User: The target is a glycerol-3-phosphate responsive antiterminator from Eubacteriales, and the binder is a nanobody.

Target sequence: MGFLETIMEGTKIGGALRRLEDLEELIGHPKIRTIFLLGGDVNQLPNAIKRIRVAQKNVLAHIDLIEGIGKDKAGIHLLKRMGVQGIVTTKSNLVKLTHDEGLWVVQRVFIVDSESIKTAIRVASDMKPSAVEILPATVPRFVIRDLKKSLGIPVLAGGLLRTEADVREAFEKGIDAVSTSLRHLWQFS

Starting nanobody: QVQLQESGGGLVQPGSSLRLSCAASGFDFREYLMHWVRQAPGKGPEWVSSILVLINITNYATSVKGRFSISRDNPSKTLYLQMNSLRPEDSAVYYCARQPIRDLDRYSVEPDYRGQGTQVTVSS

Structure prediction before any mutation:
């Protein structure tokens, strides 16, 4: 089974946890099945991850943004021991290391020009992550079209989503799932 | 020093066009995505449009799609907003704002600097 079925469980909106005070709302949210950790440190995350998993929700950690954890094999293993299902990273060298730990891996790419689109395709083709997440989610349709034409894995997106119309437009462009830290968007259906 | 200087505002009638400019200095313009934000009296700030670093990757608020066009000229470090078919509800102070590309990793629209603004008033 692929990333979308296993991690997103049929949902298209992931909850991005930017601030720990939002944790209770995400854990209790009826429509959120997957939580993306966008911060925190090695002392805070074990309890947060445990609470997410006890609530029977999936959790992926953005290793680049976590303080006190090495961005290496040992750091990935520590996050696995805390109970994450996967890792999000901009560092392509961590993709294989994450696969080796038996975890899902999302390769994150900033789309800022036409060259970054070509690089995203090359990196994803070479590293074979479980999914690619592009930033921002509000890129024009041709960007998503070009990525989807070239990639055989899910295309996720996040960043700069402000309204339900933005989310609807992202899906209409062909994005498979989005992640957002804005609580009013977690209810999107 | 970081500076963003907006210009091109004014008093116009409904249906008119205006072109706003924002001159940037004191930083590497190409390391920032750029926004236009507007604020009407008694209201909070409203995001209008964003443009990524190099090319035609642009975004617009639903209220302005099809009427407004954002652009940038990286050699001259200038941001533009072409506003067509102006309506009274477009009346506001328009601010040019920058956001570091690296801040996209946190999913926020959090400009780290904005200019002083230029007043646009649409009145019959």

Where do they meet?

Reply: The site is mostly target loops, with hydrophobic V112, P136 and L160 and charged R162, alongside strand residues including F110, E133 and L135. Numbering is sequential along each chain, not an antibody scheme. All structures and binding outcomes here are predicted rather than measured.

User: In the binder's CDR3, D105 touches target L65 and F110, and its backbone hydrogen-bonds to R108. What does D105G do?

Reply: It is predicted to improve binding and becomes the running best. Glycine keeps the backbone bond, suggesting that the aspartate side chain is dispensable. Binder Y107 trades target R108 for T180, and binder E110 loses its salt bridge to R18.

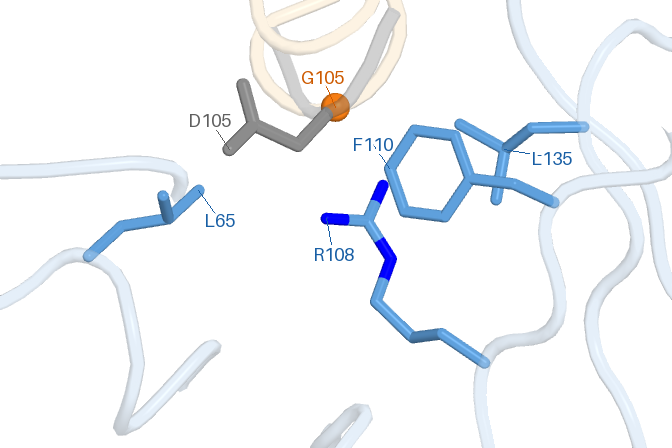
D105G near target L65, R108 and F110, with the old side chain gray, the new residue orange and target residues blue. Here and below, any dashes link polar atoms that lie close in one sampled model; the discussion ignores those that don't recur across predictions.

User: What about H35W with I55H? Binder H35 grazes target R162, while I55 rests against V112 and D113.

Reply: The pair underperforms in silico and is dropped. W35 reaches target L160, but H55 has no stable contact. Losing the isoleucine's packing may matter, though neither substitution is isolated.

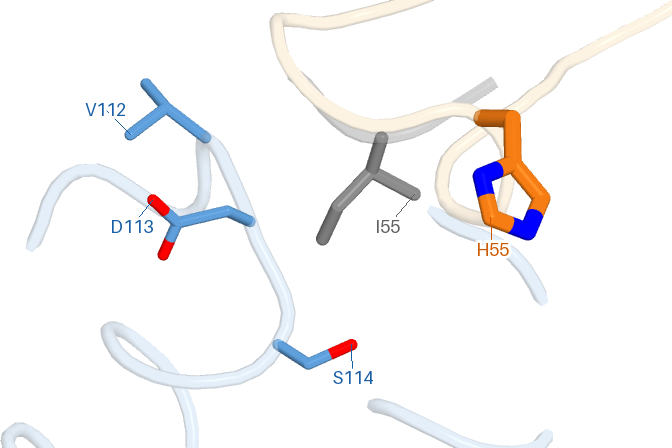
I55H beside target V112, D113 and S114.

User: And V53G with N59Q, in CDR2? V53 has no consistent partner, and N59 hydrogen-bonds to target T138.

Reply: The calculation favors this variant, so both substitutions carry forward. Q59 hydrogen-bonds to target R162, D166 and the L160 backbone. G53 only brushes target V112, but binder L54 gains a backbone bond to it. Glutamine's reach and glycine's flexibility could each contribute.

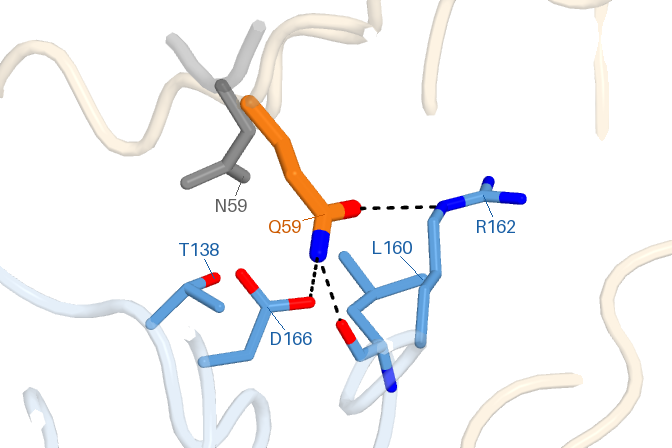
N59Q among target T138, L160, R162 and D166.

User: Binder I101 lies against target F110 and V112. How does I101L compare?

Reply: Predicted binding is about the same, so I101 stays. Leucine keeps only V112, suggesting some tolerance in hydrophobic shape here.

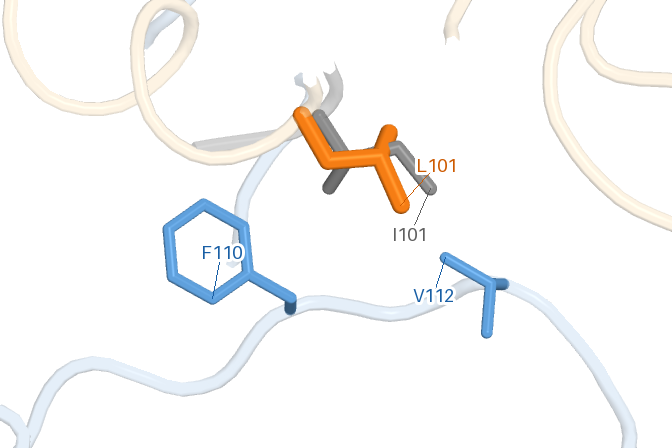
I101L beside target F110 and V112.

User: CDR3's V109 just skims target R162. What happens with V109L?

Reply: It is expected to enhance affinity and joins the running best. Leucine settles against target L160 and R162, probably filling space that the shorter valine cannot reach.

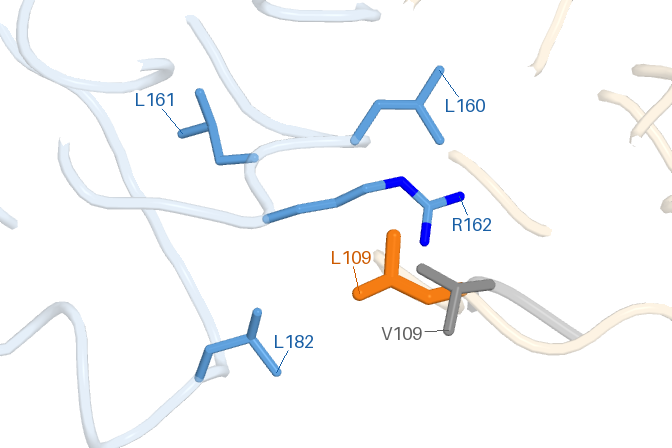
V109L near target L160, L161, R162 and L182.

User: Binder Y107 sits among target A16, L38, L135, G158, G159, S179 and T180, hydrogen-bonding to E133. What of Y107D?

Reply: It is strongly disfavored by the calculation, and tyrosine stays. Aspartate hydrogen-bonds to target T180 and the G159 and S181 backbones, but these bonds apparently cannot replace the ring's packing and the link to E133.

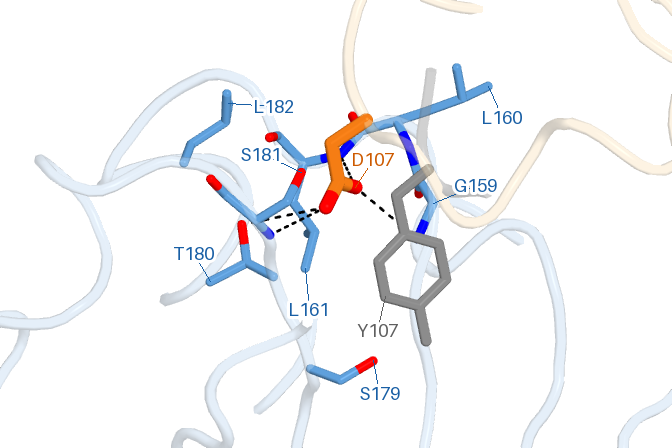
Y107D near target G159, S179, T180 and S181.

User: How does L109F fare, given the leucine's contacts with target L160 and R162?

Reply: It is predicted to impair binding severely, so L109 remains. Phenylalanine only grazes R162, while binder Y107 loses target A16 and L38, and G105 loses its bond to R108. The ring may be too bulky, displacing CDR3.

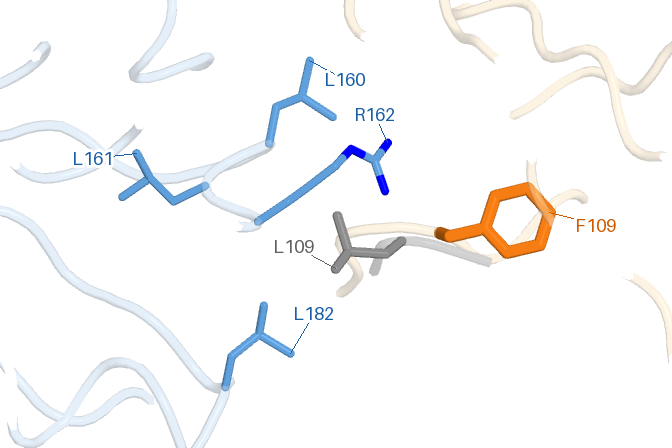
L109F near target L160, R162 and L182.

User: Suppose Q59Y comes with L109D? Binder Q59 bonds to target L160, R162 and D166, and L109 leans on the first two.

Reply: This variant greatly underperforms in silico and is set aside. It cannot be placed reliably on the target, so contacts cannot explain the result or apportion it between the substitutions.

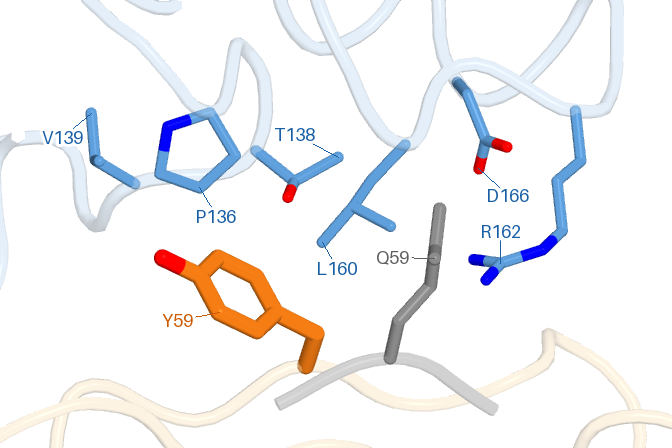
Q59Y with target T138, L160, R162 and D166.

User: And I55A with S108D? Binder I55 touches target V112 and D113, while S108 lightly meets R18.

Reply: Together they are expected to reduce affinity sharply, and neither is kept. The binder shifts: A55 has no lasting contact, D108 hydrogen-bonds to the target's L160 backbone, and binder G105 and R106 lose backbone bonds. Lost packing, added charge or both could be responsible.

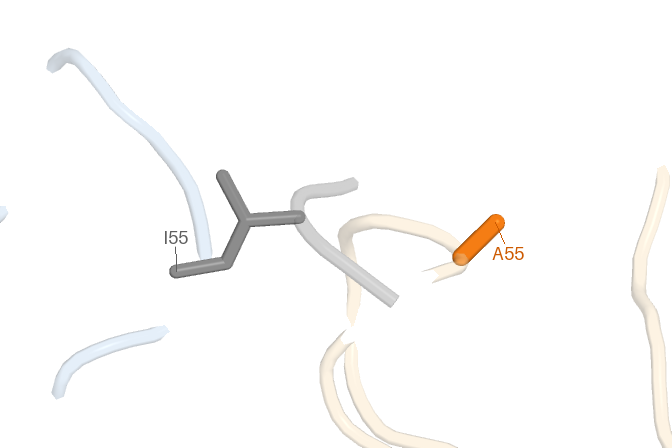
I55A, with the old binder laid onto the new pose and no target residue close enough to draw.

User: CDR3's L104 contacts target F110 and L160. What does L104F give?

Reply: The calculation strongly disfavors it, so leucine stays. Phenylalanine keeps both partners and adds target L135 and P136, so the contacts do not explain the drop. Touching more residues need not mean fitting better.

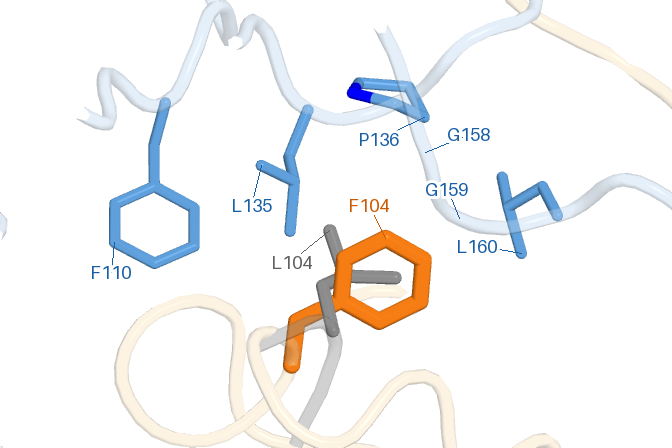
L104F among target F110, L135, P136 and L160.

User: In CDR1, L33 rests on target L160. What about L33F?

Reply: Expected affinity hardly changes, and the running best keeps L33. Phenylalanine also meets L160, so this position seems to accommodate either hydrophobic side chain.

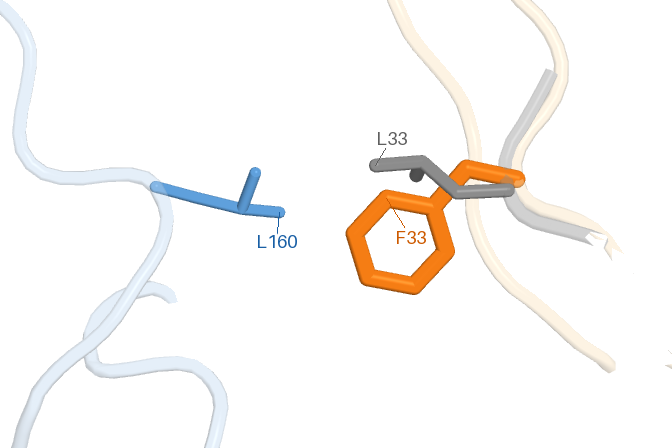
L33F beside target L160.

User: How about L54I with L104H? Binder L54 touches target D113 and shares a backbone hydrogen bond with V112; L104 contacts F110 and L160.

Reply: The pair is predicted to impair binding greatly and is discarded. No dependable pose emerges. A polar ring may suit the hydrophobic surroundings of position 104 poorly, but L54I could also contribute.

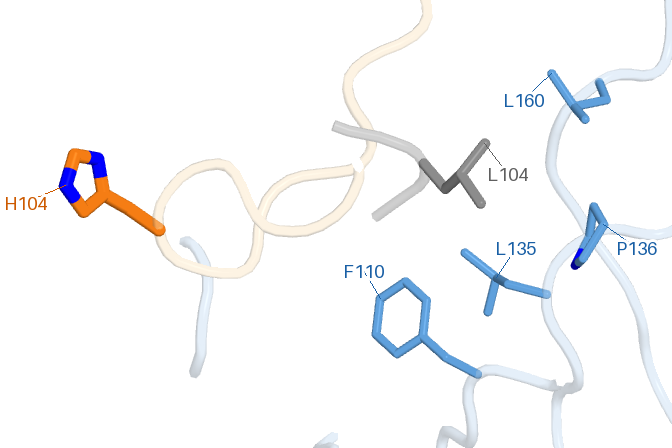
L104H, laid onto the earlier design's pose, near target F110, L135, P136 and L160.

User: With those same L54 contacts, what does L54S alone do?

Reply: It outperforms the running best in silico and carries forward. Serine keeps the backbone bond to target V112 and gives up D113. Binder I55 gains target F142, and I101 replaces L104 against F110. A small polar side chain may let neighboring residues settle better.

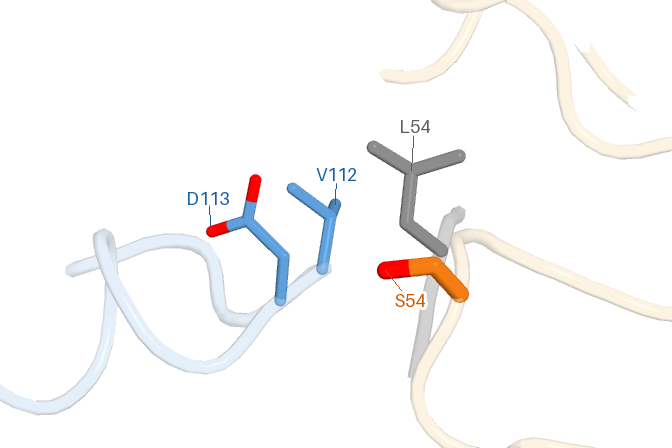
L54S beside target V112 and D113.

User: Binder Y107 still fills its pocket and bonds to target E133. What happens with Y107F?

Reply: It is expected to reduce affinity greatly, so tyrosine is retained. Phenylalanine loses the pocket contacts and lies against target R18 instead. Since only the hydroxyl is removed, its bond to E133 probably holds the ring in place.

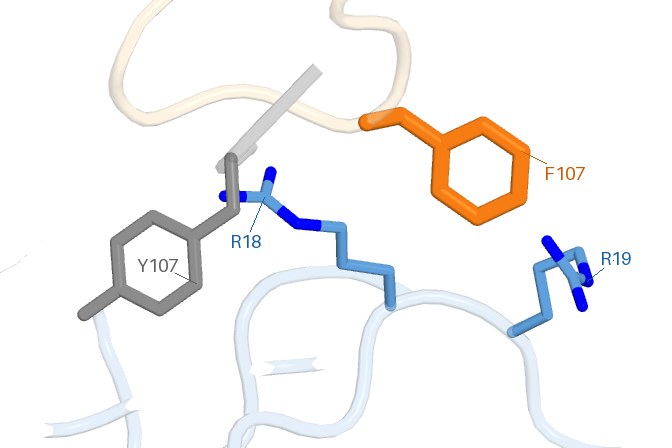
Y107F near target R18 and R19, with the old binder laid onto the new pose.

User: And I55L with Y107D? Binder I55 touches target V112, D113 and F142, and Y107 occupies the pocket by E133.

Reply: This variant is heavily disfavored by the calculation. L55 trades target F142 for I117 and P140, while D107 hydrogen-bonds to G159 and S181 and touches L182. Y107D alone also fares far worse, making it the likely cause; the effect of I55L is unresolved.

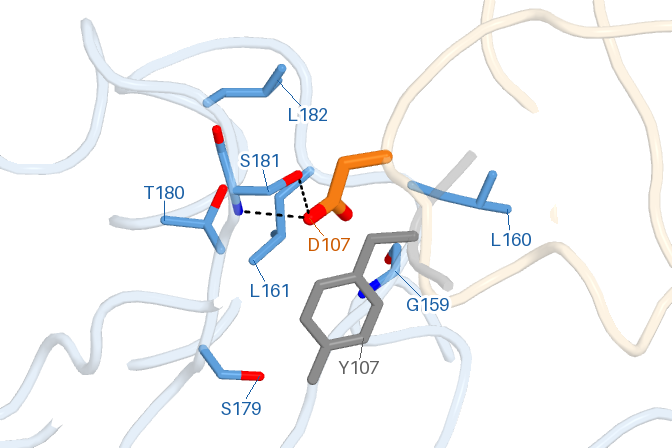
Y107D near target G159, S181 and L182.

User: Which design ranks highest overall?

Reply: The one carrying V53G, L54S, N59Q, D105G and V109L. It is predicted to bind far better than the start, with a confidently modelled interface.

Its sequence: QVQLQESGGGLVQPGSSLRLSCAASGFDFREYLMHWVRQAPGKGPEWVSSILGSINITQYATSVKGRFSISRDNPSKTLYLQMNSLRPEDSAVYYCARQPIRDLGRYSLEPDYRGQGTQVTVSS

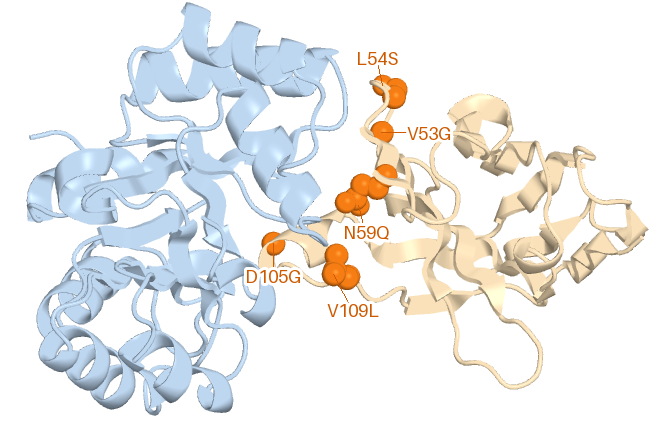
The whole final complex, with the target pale blue, the binder pale orange and side chains that differ from the start as orange spheres.

User: What does this target want from a binder?

Reply: In CDR3, the predictions favor tyrosine at 107, supplying both a ring for the pocket and a hydroxyl for target E133. They also favor leucines at 104 and 109 against target L160, and glycine at 105, whose backbone bonds to R108.

In CDR2, they favor glutamine at 59, reaching target L160, R162 and D166, introduced together with glycine at 53. Serine suits 54, where the backbone bonds to target V112, and a hydrophobic side chain at 55 appears useful, though it is never varied alone. Binder W47, L52 and I57 supply further packing, while 33 and 101 each tolerate the hydrophobic swap tried.

The predictions argue against phenylalanine at 104 or 109, and against removing the hydroxyl at 107 or exchanging that tyrosine for aspartate, even when new contacts appear.